A lone tyrosine is the most distinctive feature of this site: an aromatic ring on a β-strand, surrounded mostly by small or aliphatic residues. It belongs to a DUF2007 domain-containing protein from Bacillota, and the stretch used here may be one domain of it. The binder was an 87-residue helical minibinder. All structures and binding effects on this page were computed; none was measured.

Target sequence: MWTVVYIAPNRARAETLKEKLVSEGVLVTIRSAGVPHQNSGGAVEILVPESEAEEAHEILTSTVLV

Starting binder sequence: SPEAERLIRKIEEGIKEFEDLVNYLDEKGLIDDKATGHLRGFAIGVKSTLNKAKREKDEEEKVAALKMILRVLSFWVGQAIKHKEEN

This is the structural model for those sequences.
Amino acid sequence: MWTVVYIAPNRARAETLKEKLVSEGVLVTIRSAGVPHQNSGGAVEILVPESEAEEAHEILTSTVLV
Amino acid sequence: SPEAERLIRKIEEGIKEFEDLVNYLDEKGLIDDKATGHLRGFAIGVKSTLNKAKREKDEEEKVAALKMILRVLSFWVGQAIKHKEEN
Repeated sequence: MWTVVYIAPNRARAETLKEKLVSEGVLVTIRSAGVPHQNSGGAVEILVPESEAEEAHEILTSTVLV
Repeated sequence: SPEAERLIRKIEEGIKEFEDLVNYLDEKGLIDDKATGHLRGFAIGVKSTLNKAKREKDEEEKVAALKMILRVLSFWVGQAIKHKEEN
């Protein structure tokens, strides 16, 4: 049901993009990326419901590629 | 496993392509500094996620993580190519 649409280098970047998606009315969550890793700084995945993936992609593309 | 190794190689090749595209767009002034930061940050995130996936012991979880990485990376490579072609 949920799909990854972007991978951020850290939580601060993920939160910024999550806030943009929320402001546009997209349901979104973030989580630490990949499998467990004890000493890795956290890449953070941005997830949306599959039904909102196309809209999320459009919003992120217009935000990321200016 | 052979499948995981194939996926890893494809992801590594895709990261290089993506970074070359970002460098090109930046040099030609087709993206601003904020966009460059987002795109380079994405590449950092993908590399970190790939490294974590390489360490996964469960083959099914490893392949699933690698497939997710490749799918997301392929989308953003495609968007960078499209942006280059439209400008």

The tyrosine is the target's Y6. Strand residues T3, V4, V5 and I7 lie beside it, helix residues H57, L60, T61, V64 and L65 form a second patch, and loop residues P9, A33 and A43 add small surfaces. R13 and E45 supply charge. The binder faced all this with helices 2 and 3: F42 and W76 both packed on Y6, while the side chain of R71 hydrogen-bonded to T3 and to the backbone of V4. This design was the first reference. Each variant was compared with the reference of the moment and replaced it only if predicted to bind better.

## Variant 1: T49R + K52V + A80V

On helix 2, T49 packed on the target's A33, and K52 made only marginal contact with A33, S40, G41 and A43. On helix 3, A80 grazed L65. T49R + K52V + A80V: a better binder, by prediction. R49 packed on I7 and A33 and formed a salt bridge with the target's E45. V52 packed on A33, while V80 still only grazed L65. Elsewhere, V46 and V72 gained packing on I7, and the S48 side chain hydrogen-bonded to the backbone of A43. The pairing of opposite charges at E45 probably helped, though the three mutations were not separated. The reference now carried all three.

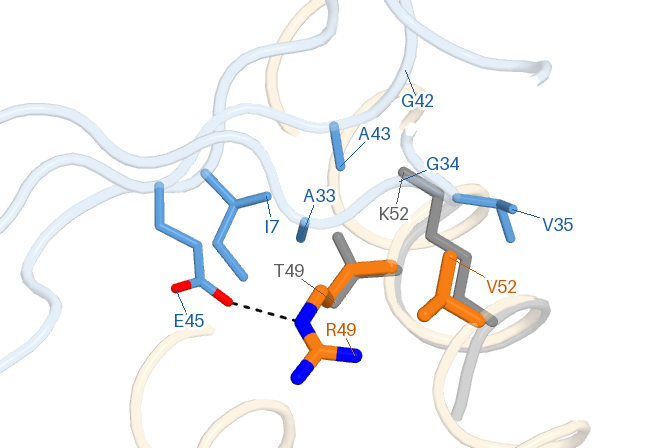
T49R and K52V in close-up, with the old side chains gray, the new ones orange and target residues including I7, A33 and E45 blue. Here and below, any dashes link polar atoms that lie close in one sampled model; only those that persist from model to model count as bonds in the text.

## Variant 2: F42K + M68F

F42, on helix 2, packed on the target's Y6 and I7. M68, on helix 3, packed on V4. For the F42K + M68F variant, we'd expect binding to be much weaker than the reference's. The model gave no reliable placement, so there were no new contacts to read. A charged lysine probably suited the apolar surface of I7 poorly, but the share owed to M68F is unknown. The reference was kept.

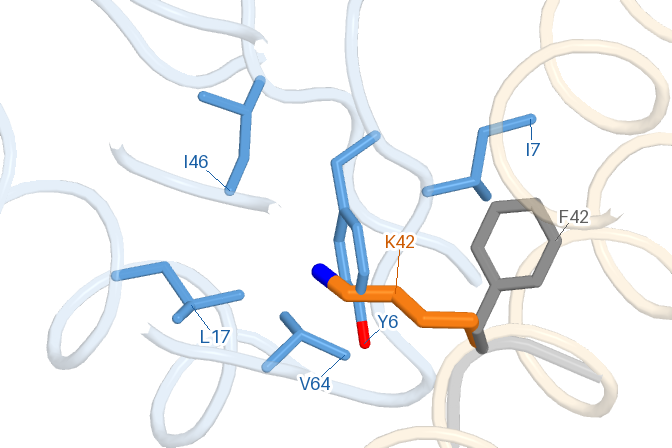
F42K laid onto the earlier design's pose, with the target's Y6, I7 and V64 among the residues drawn.

## Variant 3: F42I + F75L

F42 packed on Y6 and I7; F75, on helix 3, packed on the target's H57. Against the reference, the F42I + F75L variant was predicted to lose on affinity. I42 kept Y6 but not I7, L75 made only slight contact with H57, and Q79 lost its hydrogen bond to T61. New packing by H38 on R13, V72 on Y6 and W76 on H57 did not make up for this. Both mutations removed an aromatic ring, which probably cost contact surface. The reference did not change.

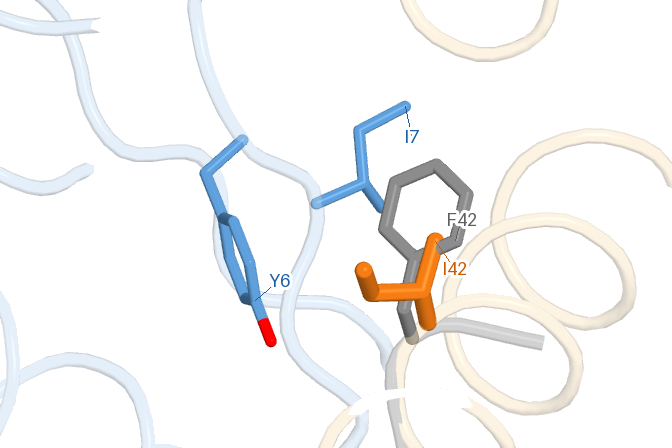
F42I beside the target's Y6 and I7.

## Variant 4: G41W + W76L

G41, on helix 2, lightly touched the target's I7, A8, P9 and R13. W76, on helix 3, packed on Y6, L60, T61 and V64, and its side chain hydrogen-bonded to the backbone of V5. Binding to the target was what was examined for this variant, and the computed result was a large loss relative to the reference. No dependable pose emerged. Leucine is smaller than tryptophan and its side chain cannot hydrogen-bond, a likely handicap, but G41W could equally have been to blame. The variant was dropped.

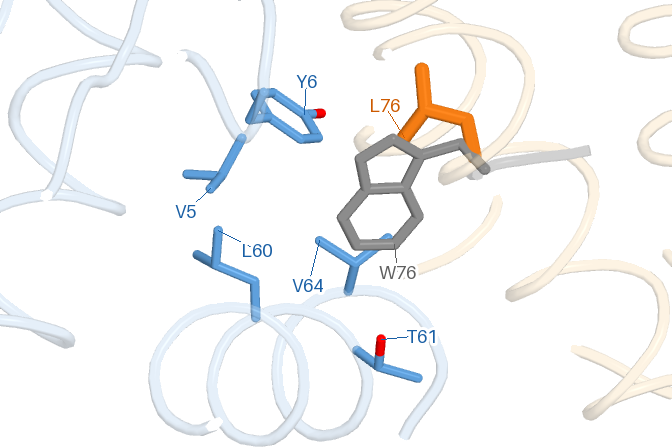
W76L laid onto the earlier design's pose, with the target's V5, Y6, L60, T61 and V64.

## Variant 5: G41S + F42L + R49S

G41 made light contact with I7, A8, P9 and R13, and F42 packed on Y6 and I7. R49 packed on I7 and A33 and held the salt bridge with E45. Following G41S + F42L + R49S, the modelled complex showed strongly impaired binding. S41 packed on P9 and hydrogen-bonded to R13. L42 still packed on Y6 and I7, and its backbone hydrogen-bonded to Y6. S49 kept only I7, and H83 lost its packing on L65. The missing charge pair with E45 is the plainest candidate, though not an isolated one. The reference stood.

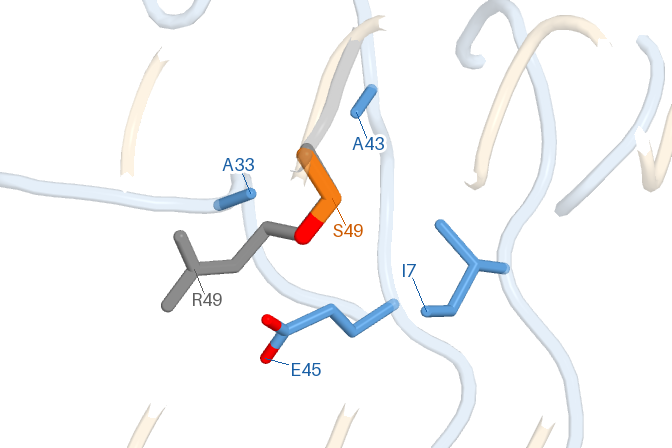
R49S near the target's I7, A33, A43 and E45.

## Variant 6: G41F + M68V + V72L

G41 lay lightly against I7, A8, P9 and R13. On helix 3, M68 packed on V4, and V72 packed on V4 and I7. G41F + M68V + V72L: a far worse binder, by prediction. The new side chains could not be placed with confidence. A bulky phenylalanine in place of glycine may have been hard to fit, but the model does not show which mutation did the damage. The reference carried on unaltered.

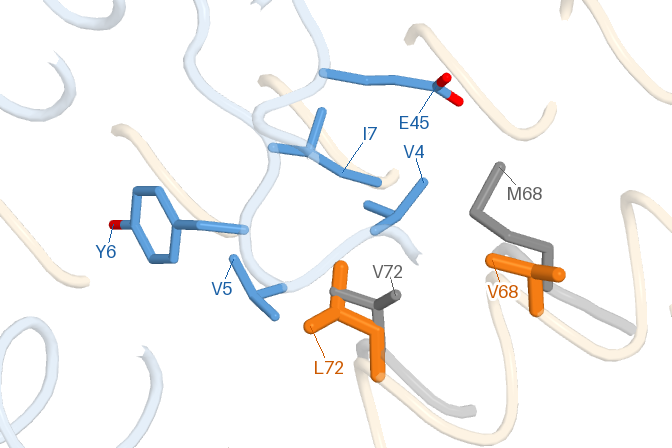
V72L and M68V near the target's V4, V5, Y6 and I7.

## Variant 7: W76D + H83L

W76 packed on Y6, L60, T61 and V64, with its side-chain hydrogen bond to the backbone of V5. H83, further along helix 3, packed on the target's L65. For the W76D + H83L variant, we'd expect binding to be much weaker than the reference's. The interface was not confidently modelled. Aspartate is small and negatively charged, so it probably could not replace the broad apolar contact of tryptophan. H83L was not tested separately. The reference was retained.

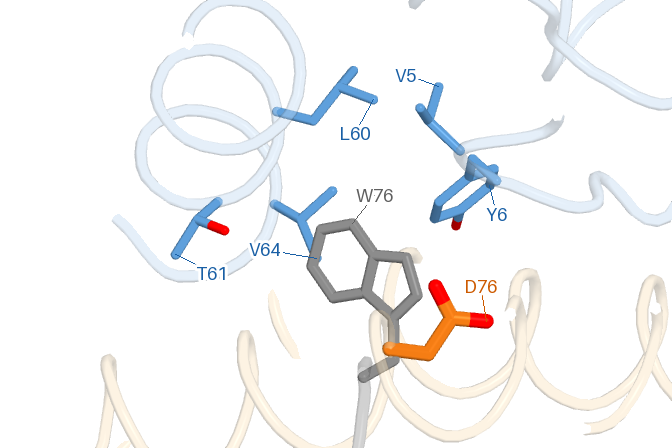
W76D laid onto the earlier design's pose, with the target's V5, Y6, L60, T61 and V64.

## Variant 8: G41R + I44L + G45D

These three positions lie close together on helix 2. G41 lightly touched I7, A8, P9 and R13; I44 packed on P9; G45 lightly touched I7, A8, P9 and A43. Against the reference, the G41R + I44L + G45D variant was predicted to lose heavily on affinity. Its contacts could not be trusted. Putting an arginine near the target's R13 probably brought like charges together, but the three effects cannot be divided. The variant was not carried forward.

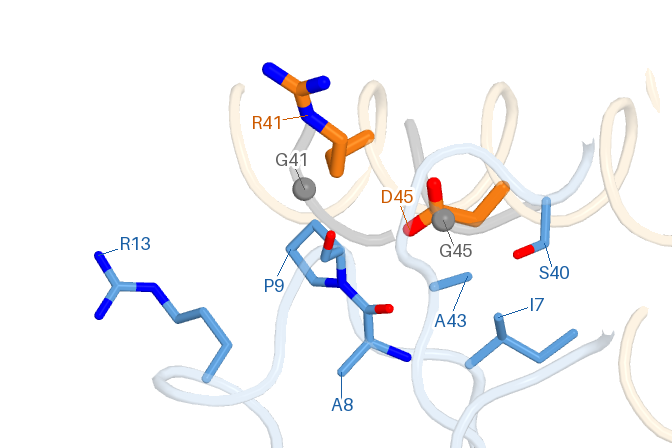
G45D and G41R near the target's I7, A8, P9, R13 and A43.

## Variant 9: F42M + H83F

F42 packed on Y6 and I7, and H83 on L65. Binding to the target was examined for the F42M + H83F variant, and the predicted result was a loss relative to the reference. M42 still packed on Y6 but no longer on I7, while F83 kept the contact with L65. Methionine is apolar but has no ring, which probably made it a poorer partner here. The reference remained in place.

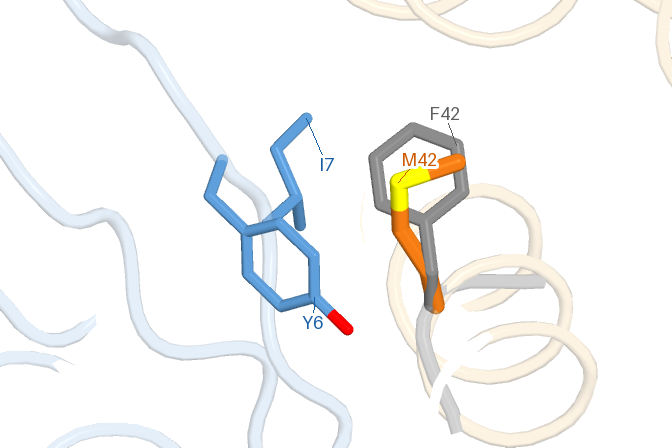
F42M beside the target's Y6 and I7.

## Variant 10: H38G + R49M + V52E

H38, on helix 2, packed on V64, and its backbone hydrogen-bonded to Y6. R49 packed on I7 and A33 and paired with E45, and V52 packed on A33. Following H38G + R49M + V52E, the modelled complex showed strongly impaired binding. G38 kept the backbone bond but lost V64. M49 packed on I7, A33 and E45 without a salt bridge, and E52 made only slight contact with G34, Q38, N39 and S40. The S48 side chain switched its bond from the backbone of A43 to that of S40. Uncharged methionine could not pair with E45, a likely part of the loss. The reference was left as it was.

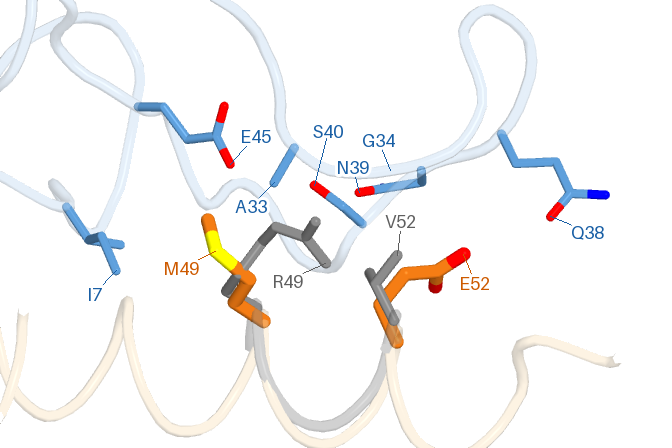
R49M and V52E near the target's I7, A33, G34 and E45.

## Variant 11: D32N + H38N

D32, in a loop, grazed the target's V66. H38 packed on V64, with its backbone hydrogen-bonded to Y6. D32N + H38N: a better binder, by prediction. N38 kept both of those contacts and added hydrogen bonds to R13 and, from its side chain, to the backbone of V64. N32 still only grazed V66. The small polar amide of N38 probably suited this spot, although D32N was never tested alone. Both mutations joined the reference.

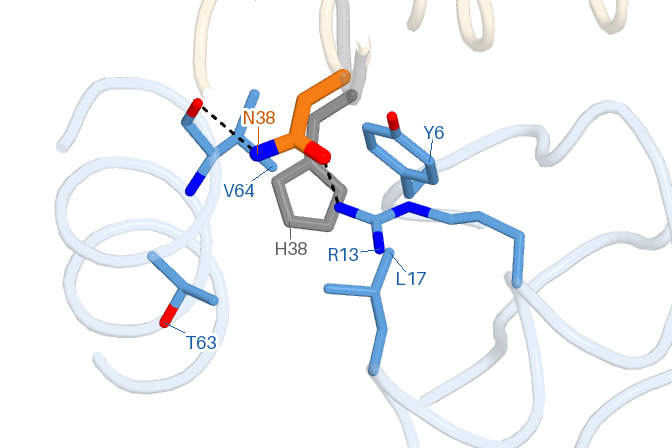
H38N near the target's Y6, R13, T63 and V64.

## Variant 12: V52R + W76L

V52 now packed on both A33 and G34. W76 packed on Y6, L60, T61 and V64 and hydrogen-bonded through its side chain to the backbone of V5. For the V52R + W76L variant, we'd expect binding to be weaker than the reference's. R52 kept only G34. L76 had slight contact with Y6, T61 and V64 and no bond to V5. N38 lost its backbone bond to Y6, L39 its packing on V64 and F42 its packing on I7, while V72 gained V5. Leucine's smaller, nonpolar side chain probably explains part of this. The reference was unchanged.

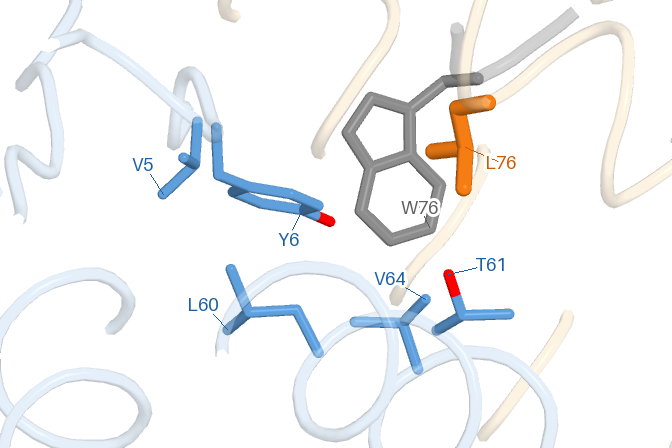
W76L near the target's V5, Y6, L60, T61 and V64.

## Variant 13: F42Y + R71N + Q79K

F42 packed on Y6 and I7. R71, on helix 3, hydrogen-bonded through its side chain to T3 and to the backbone of V4. Q79 packed on T61 and hydrogen-bonded to it. Against the reference, the F42Y + R71N + Q79K variant was predicted to lose on affinity. Y42 kept both packing contacts, N71 made no steady contact, and K79 packed on T61 without the hydrogen bond. Asparagine is much shorter than arginine and probably could not reach the strand. The reference was kept.

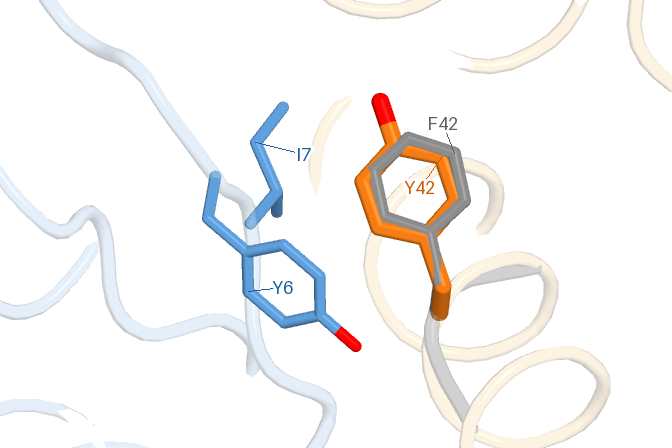
F42Y beside the target's Y6 and I7.

## Variant 14: N38Y + G45V

N38 packed on V64, hydrogen-bonded to R13 and to the backbone of V64, and used its own backbone to bond Y6. G45 had light contact with I7, A8, P9 and A43. Binding to the target was what was examined here, and the computed result was a large loss relative to the reference. No trustworthy pose came out. Both replacements were bulkier than the residues they displaced, which may have disturbed a close fit. The variant was discarded.

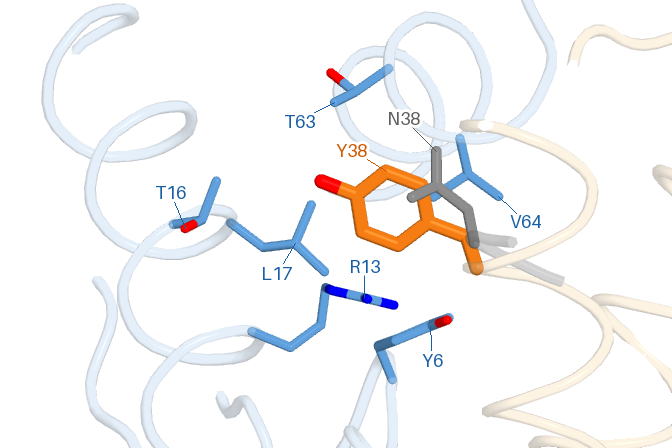
N38Y near the target's Y6, R13, T63 and V64.

## Variant 15: F42E + R71K

F42 packed on Y6 and I7, and R71 hydrogen-bonded to T3 and to the backbone of V4. Following F42E + R71K, the modelled complex showed strongly impaired binding. E42 packed on Y6 alone, and K71 only grazed T3, with both hydrogen bonds gone. A negative charge in place of an aromatic ring was probably unfavorable beside apolar I7, and the weakened R71 position may have added to it. The reference held.

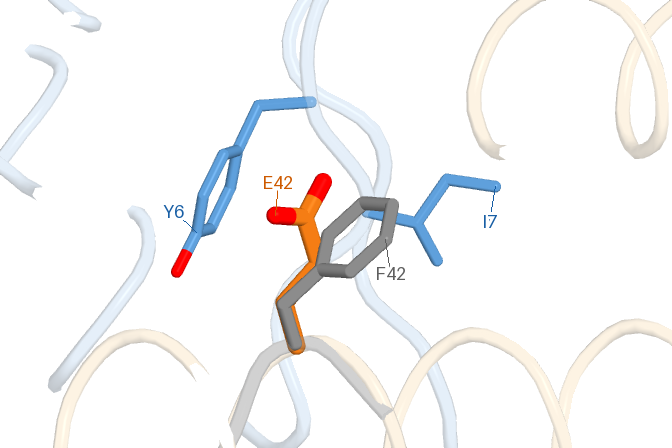
F42E beside the target's Y6 and I7.

## Variant 16: F42H + Q79V

F42 packed on Y6 and I7; Q79 packed on T61 and hydrogen-bonded to it. F42H + Q79V: a worse binder, by prediction. H42 kept both packing contacts and added a side-chain hydrogen bond to the backbone of I7. V79 packed on T61 and L65, but valine's side chain cannot hydrogen-bond, so the link to T61 was lost. That may account for some of the drop; the contacts at position 42 do not. The reference stayed.

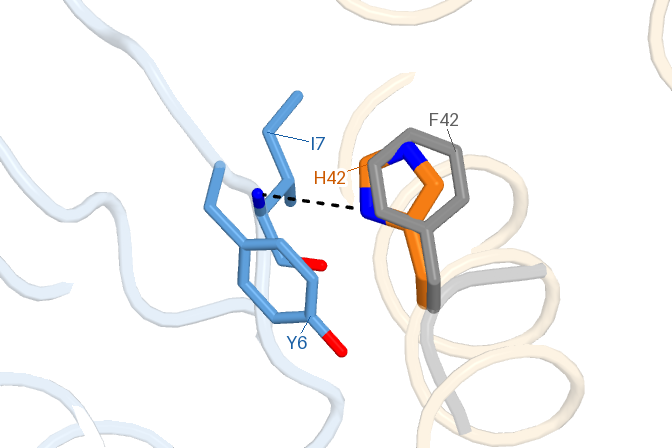
F42H beside the target's Y6 and I7.

## Variant 17: S48D + K57G

S48, on helix 2, hydrogen-bonded through its side chain to the backbone of A43. K57, in a loop, had no steady contact with the target. For the S48D + K57G variant, we'd expect binding to be stronger than the reference's. D48 made only slight contact with G42 and A43, without the hydrogen bond, and G57 touched nothing steadily. The contacts therefore do not explain the gain. Both mutations entered the reference.

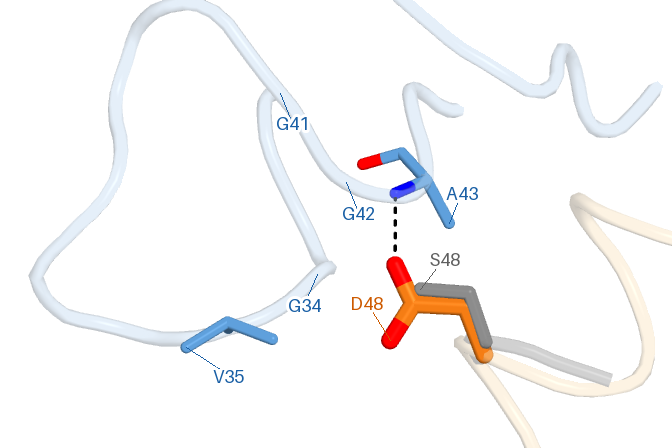
S48D near the target's G34, V35, G42 and A43.

## Variant 18: D48E + V72I

D48 lay lightly against G42 and A43, and V72 packed on V4 and I7. Against the reference, the D48E + V72I variant was predicted to lose heavily on affinity. E48 packed on G42 and A43 and hydrogen-bonded to the backbone of A43, while I72 kept V4 and I7. The only contact lost was F42's packing on I7, which hardly accounts for so large a drop. The reference was not replaced.

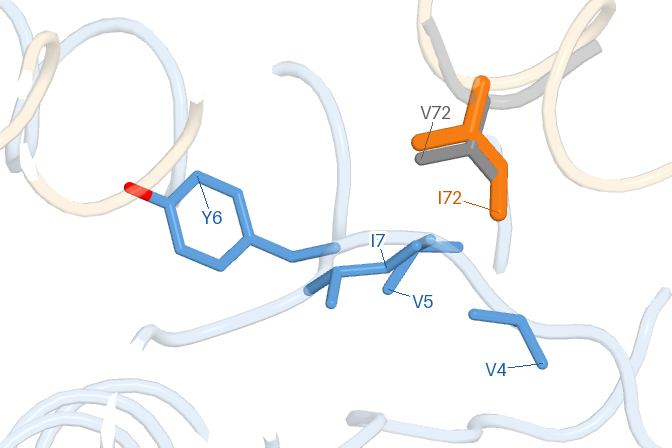
V72I near the target's V4, V5, Y6 and I7.

## Variant 19: L39I + F75Y

L39, on helix 2, packed on V64 and L65, and F75 packed on H57. Binding to the target was examined for the L39I + F75Y variant, and the predicted result was a loss relative to the reference. I39 kept only L65. Y75 still packed on H57 and gained a hydrogen bond to T61, while Q79 lost its packing on T61. The lost apolar contact with V64 probably mattered more than the added bond. The reference stood.

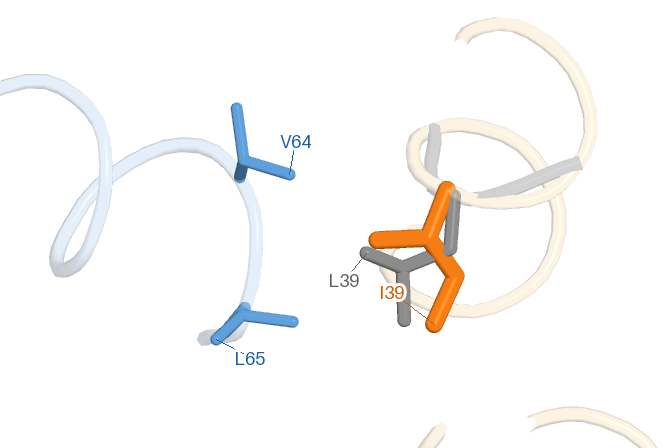
L39I near the target's V64 and L65.

## The best design

The best design overall was variant 17, carrying D32N, H38N, S48D, T49R, K52V, K57G and A80V. It was predicted to bind far better than the starting design, with a confidently modelled interface.

Final binder sequence: SPEAERLIRKIEEGIKEFEDLVNYLDEKGLINDKATGNLRGFAIGVKDRLNVAKREGDEEEKVAALKMILRVLSFWVGQVIKHKEEN

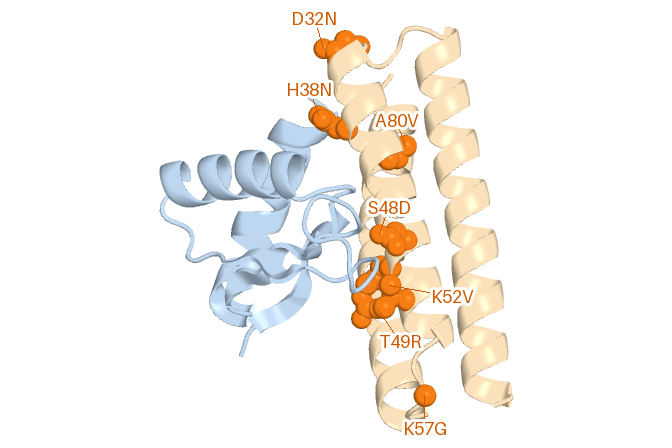
The whole final complex, with the target pale blue, the binder pale orange and the side chains that differ from the start shown as orange spheres.

## What this target wants from a binder

The predictions favor broad aromatic side chains against Y6. At position 76, tryptophan also bonds the backbone of V5, and neither leucine nor aspartate matched it. At position 42, phenylalanine outdid lysine, isoleucine, leucine, methionine, tyrosine, glutamate and histidine, though each came with other mutations. Tyrosine and histidine even kept its packing contacts, so contacts alone do not explain that preference.

Around this core, the predictions favor arginine at 49, facing E45, and arginine at 71, reaching T3 and V4. Asparagine suits position 38, near R13 and V64, where glycine and tyrosine appeared in poorer variants. A small apolar valine fits 52, beside A33; glutamate and arginine there came with losses. Leucine at 39, valine at 72, phenylalanine at 75 and glutamine at 79 are best left alone, though none was tested singly.

What to avoid is bulk or charge at positions 41 and 45: every variant that replaced either glycine was predicted to be far worse, including one with only a serine at 41, always alongside other mutations. Aspartate at 48 came with a gain and glutamate with a large loss, for reasons the contacts leave open.